# A helical minibinder against a bacterial ferredoxin family protein

The starting design was an 86-residue minibinder that laid its first and third helices against a bacterial ferredoxin family protein.

Target sequence: MTARKVPRERIPWHPSVEIAKCTGCRVCYEFCQHGVYEWDETAGRPVVARPLNCLVGCSGCQPRCPAGAVSFPDVAEIAALIREIRRELTEGDQAANSRPNRRA

Starting binder sequence: NRPRRDVRDLFRAFQAAMNRLIQGLQRGRISKREFMREMMREMRRFRRRMMRRMRRMPNRRDRRRLMEEMMLMEALMEEVVIQVLN

Folding the sequences together gives this model.
Amino acid sequence: MTARKVPRERIPWHPSVEIAKCTGCRVCYEFCQHGVYEWDETAGRPVVARPLNCLVGCSGCQPRCPAGAVSFPDVAEIAALIREIRRELTEGDQAANSRPNRRA
Amino acid sequence: NRPRRDVRDLFRAFQAAMNRLIQGLQRGRISKREFMREMMREMRRFRRRMMRRMRRMPNRRDRRRLMEEMMLMEALMEEVVIQVLN
Repeated sequence: MTARKVPRERIPWHPSVEIAKCTGCRVCYEFCQHGVYEWDETAGRPVVARPLNCLVGCSGCQPRCPAGAVSFPDVAEIAALIREIRRELTEGDQAANSRPNRRA
Repeated sequence: NRPRRDVRDLFRAFQAAMNRLIQGLQRGRISKREFMREMMREMRRFRRRMMRRMRRMPNRRDRRRLMEEMMLMEALMEEVVIQVLN
């Protein structure tokens, strides 16, 4: 059996940028190749414009921030959520497929 | 120097390995098939190191807690692979 994909929009995995620490160096924006960030020229800082473009589990931009301003959700919390959603999807599939037929 | 520091280092090492493989995929250095193979190899290494660490833990409740945390990380890795392949 093929494991069901958890819909990406149900997984809240994306970076957050702490404004107070951000120095405006553009490193996160330039590093990310998935278009997660846009650059706000007026504020001189990144915007997490497309959070769902962030690959689940990817945090490569975090260690590249020299100011330590980039953070990601707690891995254990995200993993627990994913496991719960997958269990719900599996139970839904089994309930839909499991019907006793007394007439045949 | 708490015993939990070495456990955190094991989790951090796996996360670092996962990030390196994701970057390799994004930059075209490895294929999706190579990514899956290497992620599974890194998960097996992580599991082996965690099981070895658990053998040194006398408290059953602590071992059960660590087992659950390992299984959560395995669930995350599996979803990462599924998301990448689709």

Binder helix 1 lay mainly against target loops. Its Asn19 hydrogen-bonded to the target's Ser59 and Gly60, its Ile22 rested on Cys58, and its Gln26 met His34 and Leu55. Binder helix 3 followed the target helix spanning Val75 to Arg86, and its far end reached the target's Lys5, Val6 and Val56.

All structures and changes in binding described here came from computation, with no laboratory measurement. Each mutant was made from the best design so far, the incumbent, and compared with it.

## The far end of helix 3

V80Y made computed binding go down sharply. The binder's Val80 had rested against target Val56, and with tyrosine there the binder could no longer be placed reliably. A large aromatic ring probably did not fit where a small branched side chain had met the loop.

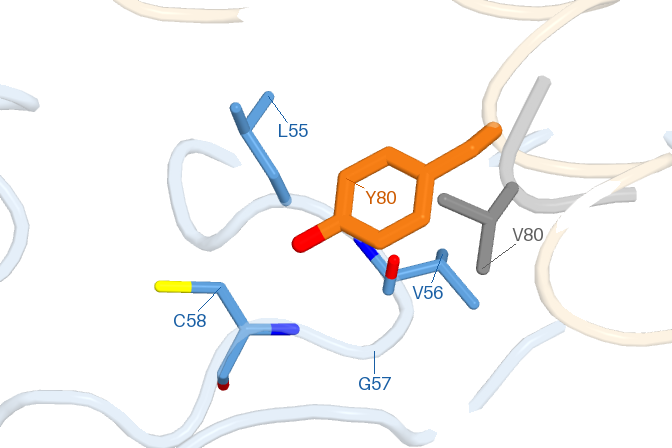
V80Y near target Leu55, Val56, Gly57 and Cys58, with the old side chain gray, the new one orange and target residues blue. Only one of the repeated predictions is pictured each time, with dashes for its possible hydrogen bonds; only those that persist from model to model count as bonds in the text.

The double mutant E79D and Q83A was strongly disfavored by the calculation. Both original residues had hydrogen-bonded to the backbone of target Val6. Glu79 had also paired with target Arg86 and touched Ile11 and Ile82, while Gln83 had leaned on target Val56. No dependable complex emerged. Aspartate keeps the charge but shortens the reach, and alanine has no amide, so either could have been responsible.

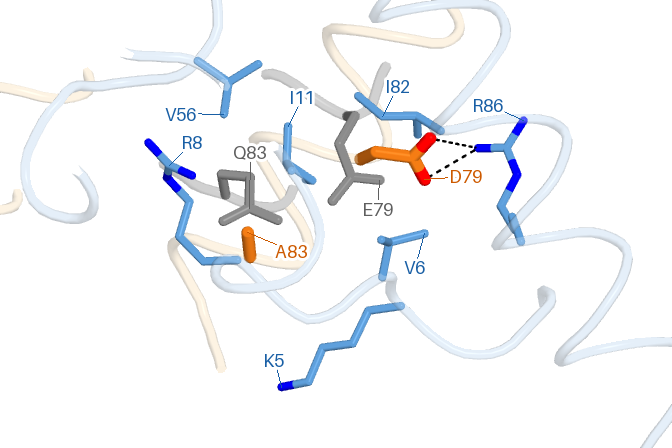
E79D and Q83A with target Val6, Ile11, Val56, Ile82 and Arg86.

## Along helix 1 and across to helix 3

Computed binding went up with F11M and Q26M together, and this mutant became the incumbent. On binder helix 1, Phe11 had lacked a consistent partner, whereas Met11 reached target Ala76. Met26 gave up glutamine's hydrogen bond to target His34 but stayed against His34 and Leu55. Elsewhere, binder Gln15 and Arg27 gained contact with target Val75 and Phe31, respectively, and binder Asn19 lost a hydrogen bond to Ser59. Flexible, nonpolar methionine may have helped the helix settle, though neither substitution was tested alone.

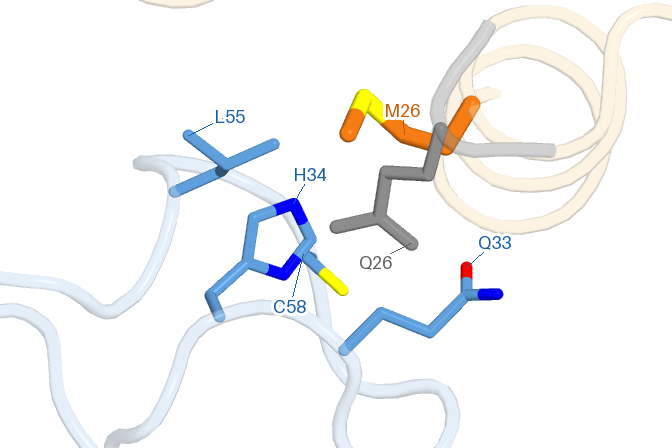
Q26M beside target Gln33, His34, Leu55 and Cys58.

M26A was predicted to be neutral, and Met26 stayed. Alanine touched target Gln33 in place of His34 and Leu55. Other contacts shifted too: binder Met18 replaced Ile22 against target Gly57, and binder Asn19 regained its bond to Ser59. Such adjustments may have offset the loss, or the long side chain may have contributed little.

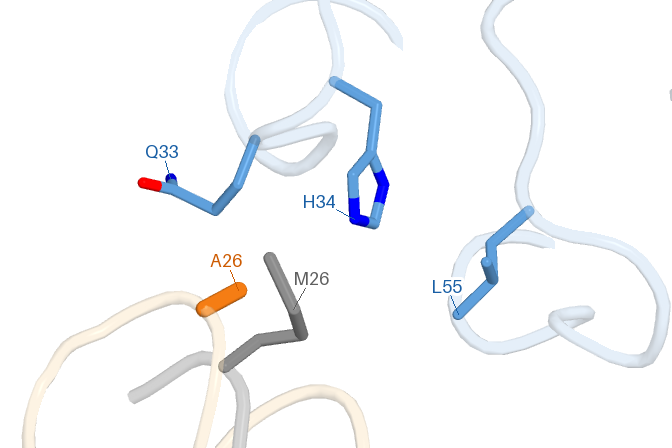
M26A beside target Gln33, His34 and Leu55.

On helix 3, L76Q with Q83I was predicted to be severely deleterious. Binder Leu76 had covered target Val75 and Ala79, and binder Gln83 had linked the Val6 backbone with Val56. The mutant's position on the target was too uncertain to interpret. Putting a polar amide on a nonpolar patch and removing an amide from beside the backbone were both plausible costs.

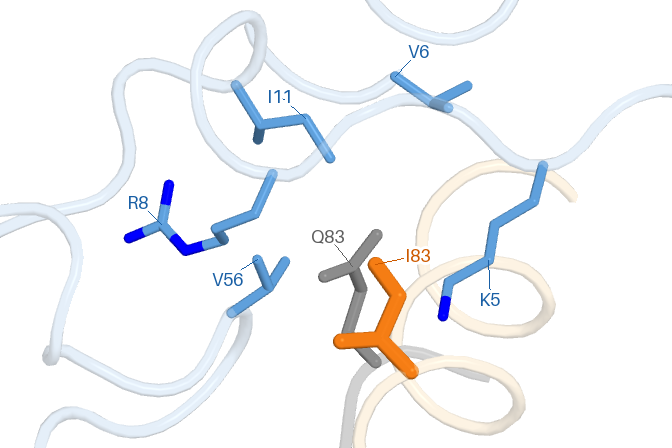
Q83I, laid onto the earlier design's pose, near target Lys5, Val6, Ile11 and Val56.

M26L left computed binding about where it was and was not kept. Leucine lay against target His34 and Leu55 just as methionine had. Since alanine had also been tolerated, this binder position appeared undemanding about the size of a nonpolar side chain.

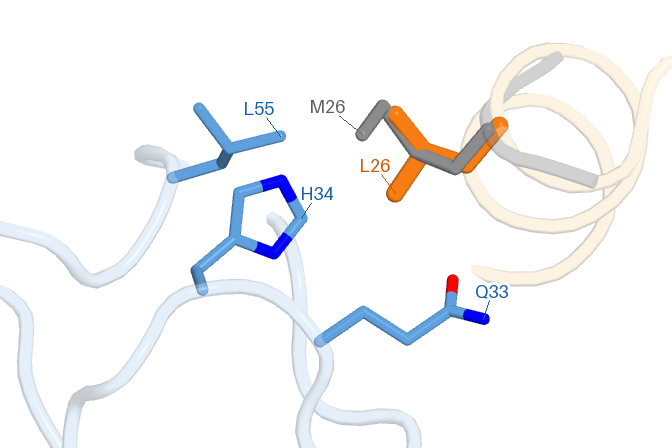
M26L with target Gln33, His34 and Leu55.

## Helix 1, the Gly57 to Gly60 loop and its surroundings

The calculation strongly favored N19S, which was carried forward. Binder Ser19 kept the hydrogen bonds to the backbone of target Ser59 and Gly60, while its packing moved from Ser59 to Cys58. One helical turn away, binder Gln15 gained hydrogen bonds to target Ser59 and the Gly57 backbone, along with contact with Trp13, although binder Leu76 left Val75. The likely explanation was that a shorter polar side chain let the helix sit closer to the loop, so that a neighbor could engage as well.

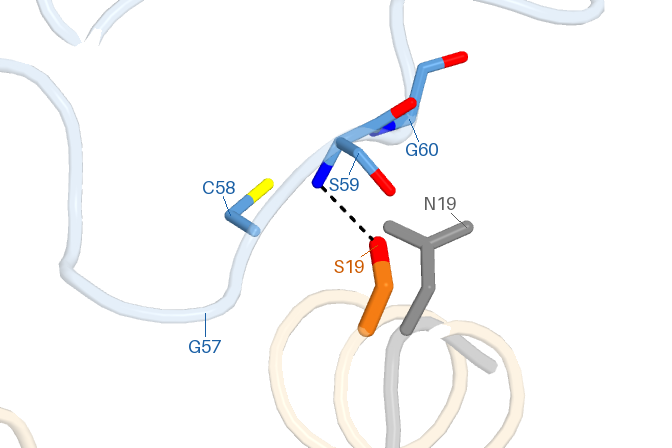
N19S at target Gly57, Cys58, Ser59 and Gly60.

With Q15L, computed binding went down. Leucine preserved the contact with target Val75 but lost Trp13, and its side chain could not hydrogen-bond to Gly57 or Ser59. Binder Met11 also slipped off target Ala76. Nonpolar contact alone apparently could not replace what glutamine supplied.

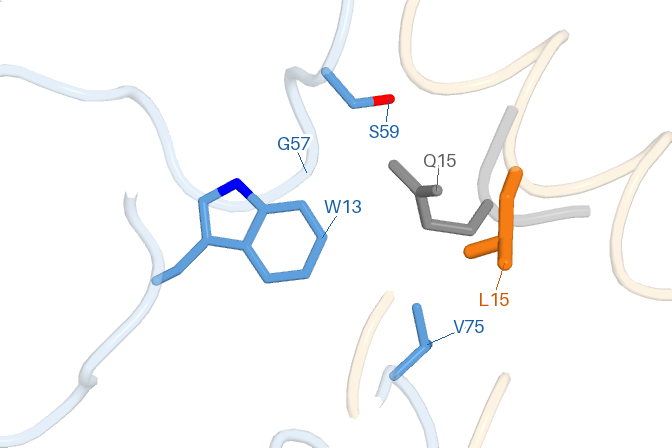
Q15L among target Trp13, Gly57, Ser59 and Val75.

Combining M11E and S19F was heavily disfavored by the calculation. Binder Met11 had touched target Ala76 and Ser19 had bonded to the loop backbone, but the mutant yielded no trustworthy arrangement. A phenyl ring could have crowded the loop, and glutamate would have brought a charge to a nonpolar contact. Their effects could not be separated.

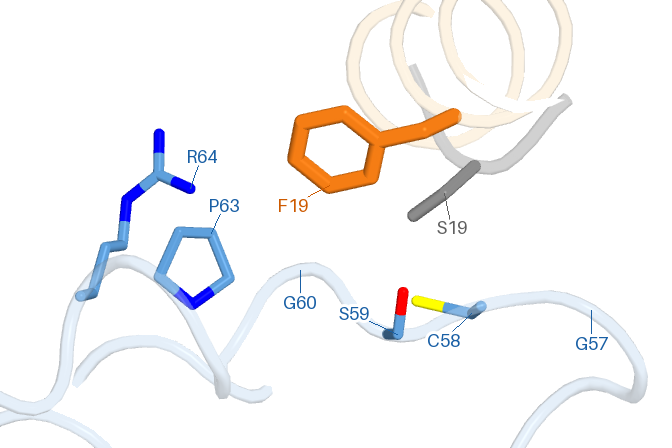
S19F with target Gly57 to Gly60, Pro63 and Arg64.

R8Y, early in helix 1, was predicted to be neutral and was set aside. Binder Arg8 had made no persistent contact in the incumbent, whereas tyrosine hydrogen-bonded to target Asp74 and lay against Asp74 and Val75. The contacts did not explain why these additions brought no benefit.

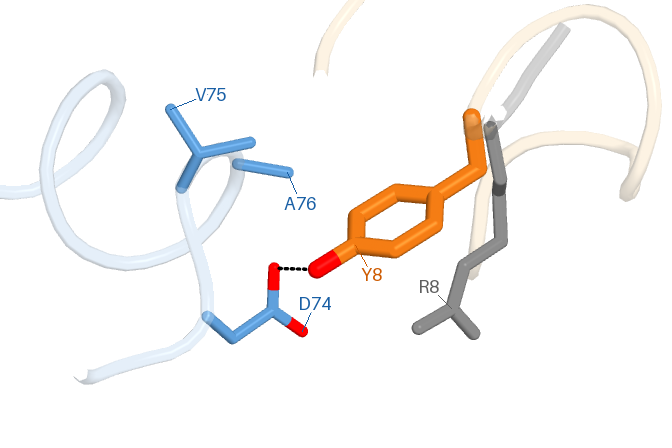
R8Y near target Asp74, Val75 and Ala76.

Computed binding fell steeply when Q15N was paired with M73L. Binder Asn15 still bonded to target Ser59 and touched Val75, but, a methylene shorter than glutamine, it missed Trp13 and the Gly57 backbone. On helix 3, Met73 had pressed on target Val75, while Leu73 only grazed Val75 and Ala79. Both substitutions kept the chemical class and shortened the reach, and either may have mattered.

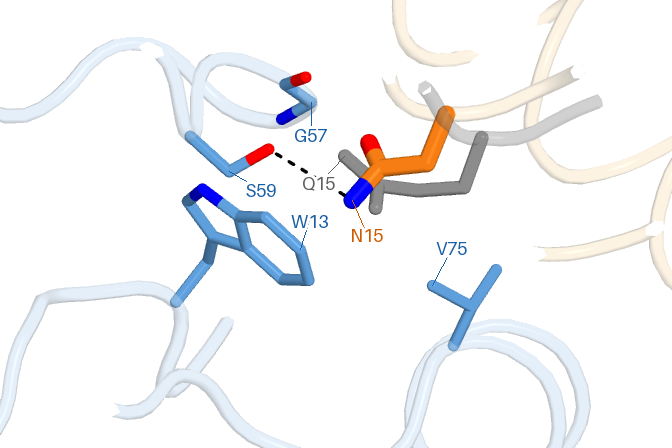
Q15N among target Trp13, Gly57, Ser59 and Val75.

The mutant carrying I22Y and Q83D was predicted to be highly deleterious. Binder Ile22 had nestled against target Leu55, Gly57 and Cys58, while binder Gln83 had contacted Lys5, Val56 and the Val6 backbone. The calculation found no convincing placement for the mutant. Tyrosine may have been too bulky for the loop, and aspartate, short and charged, could not donate a hydrogen bond as glutamine could.

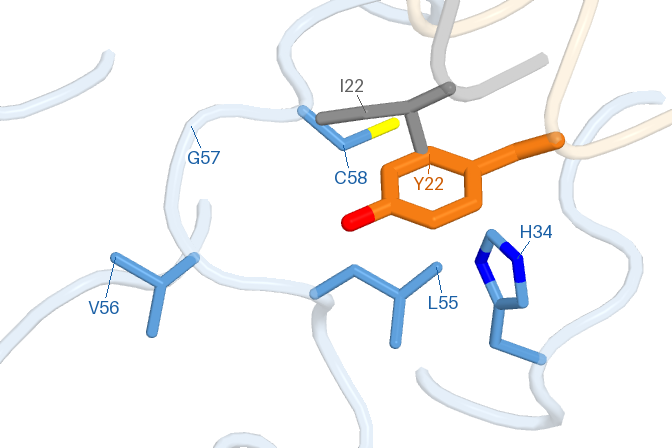
I22Y with target His34 and Leu55 to Cys58.

S19G sent computed binding far down. Glycine merely brushed target Gly57, losing serine's contact with Cys58 and its bonds to the Ser59 and Gly60 backbone. Small size was therefore not sufficient at binder position 19. The hydroxyl probably mattered, and glycine may also have loosened the helix.

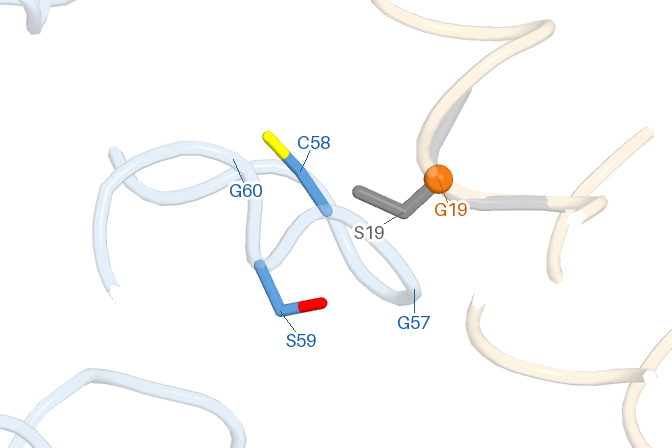
S19G at target Gly57, Cys58, Ser59 and Gly60.

## The target's Arg83 and the loops facing helix 1

E68L made no appreciable difference to computed binding, so Glu68 remained. This helix 3 glutamate had formed a salt bridge with target Arg83, which leucine scarcely reached. The ion pair seemed dispensable, as is common when water competes for surface charges.

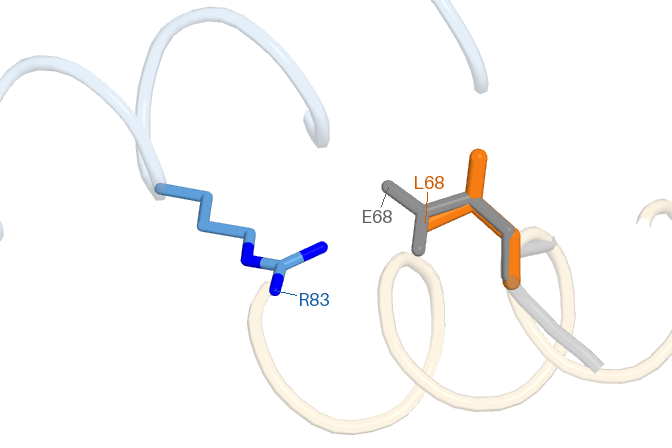
E68L opposite target Arg83.

I22L with R65L was neither favored nor disfavored by the calculation, and the incumbent stood. Binder Leu22 kept target Gly57 and Cys58 but lost Leu55, and binder position 65 had no lasting contact with either side chain. Helix 3 picked up some packing, including Gln83 against target Leu55, while Gln83 lost its bond to the Val6 backbone. A similarly sized aliphatic residue thus appeared acceptable at position 22, at least in this pairing.

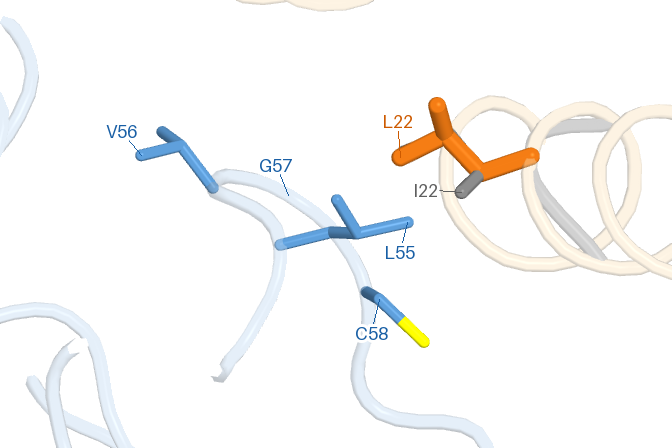
I22L against target Leu55, Val56, Gly57 and Cys58.

Q15R was strongly disfavored by the calculation. Arginine still touched target Val75, but it hydrogen-bonded to Gln62 in place of Gly57 and Ser59, and it left Trp13. Binder Met11 again lost target Ala76. Taken with the leucine and asparagine mutants, this suggested that the site suited both the length and the amide of glutamine.

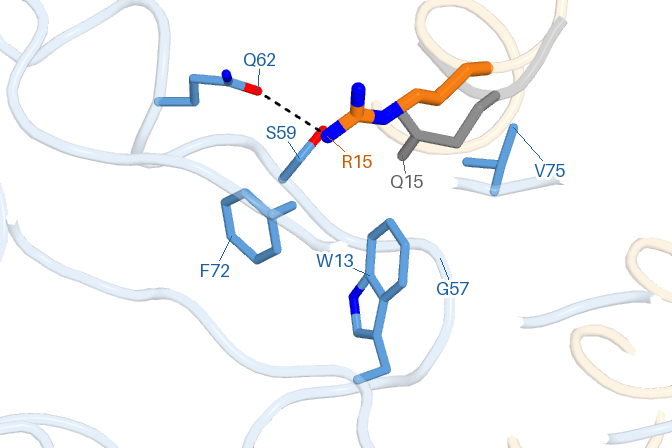
Q15R with target Trp13, Gly57, Ser59, Gln62 and Val75.

L72D was predicted to be beneficial and gave the new incumbent. On helix 3, Leu72 had lain against target Ala79, Ala80 and Arg83. Aspartate kept both alanine contacts and formed a salt bridge with the arginine. Binder Met71 and Ala75 also closed on Arg83, and binder Arg8 reached Ala76, though binder Gln83 lost its bond to the Val6 backbone. A carboxylate here may have been better placed than the one at position 68 to hold the arginine against the helix.

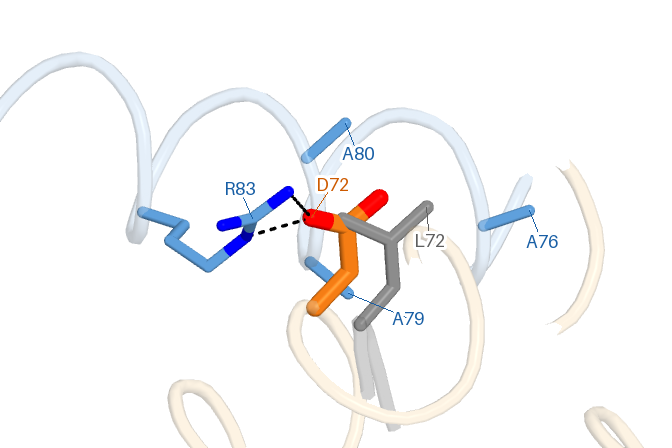
L72D facing target Ala76, Ala79, Ala80 and Arg83.

Computed binding was essentially unchanged by R27P, which was not adopted. Binder Arg27 had hydrogen-bonded to the backbone of target Phe31 and touched Phe31 and Gln33. Proline maintained none of this, but binder Gln23 came into contact with Phe31. That exchange may have compensated, and a site late in helix 1 may have limited proline's usual disruption.

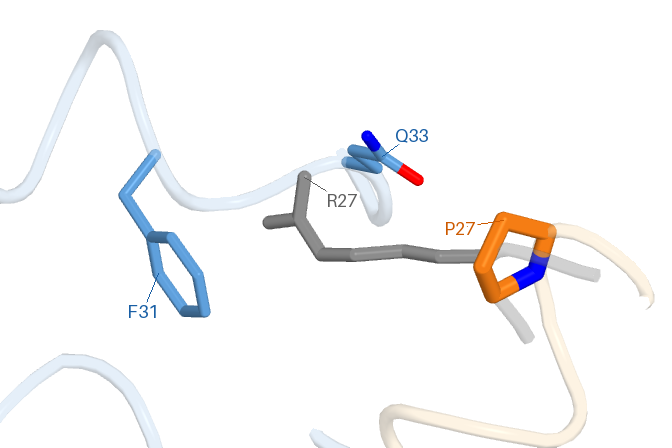
R27P near target Phe31 and Gln33.

## The whole interface

The best design overall carried F11M, N19S, Q26M and L72D, and its computed binding was far above that of the starting design.

Final binder sequence: NRPRRDVRDLMRAFQAAMSRLIQGLMRGRISKREFMREMMREMRRFRRRMMRRMRRMPNRRDRRRLMEEMMDMEALMEEVVIQVLN

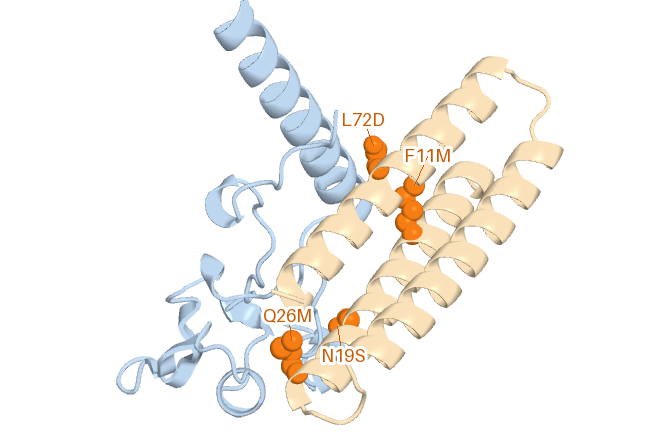
The final complex, with the target pale blue, the binder pale orange and the side chains that differ from the start as orange spheres.

On binder helix 1, the predictions favored a close polar fit to the target's Gly57 to Gly60 loop: a small hydrogen-bonding serine at position 19 and glutamine at 15, with an aliphatic residue beside them at 22. Glycine at 19 and leucine or arginine at 15 were disfavored. Methionines at 11 and 26 were favored as a pair, although 26 also accepted alanine or leucine.

On binder helix 3, the predictions favored aspartate at 72, opposite target Arg83, and compact valine over tyrosine at 80. They also supported keeping nonpolar Met73 and Leu76 and the long polar side chains of Glu79 and Gln83, though that evidence came only from double mutants. Binder positions 8, 27 and 68 tolerated the substitutions tried even as contacts came and went. Bulky rings facing the target's Val56 to Gly60 stretch were best avoided: every mutant with an aromatic residue at binder position 19, 22 or 80, alone or with a second substitution, was predicted to be strongly deleterious.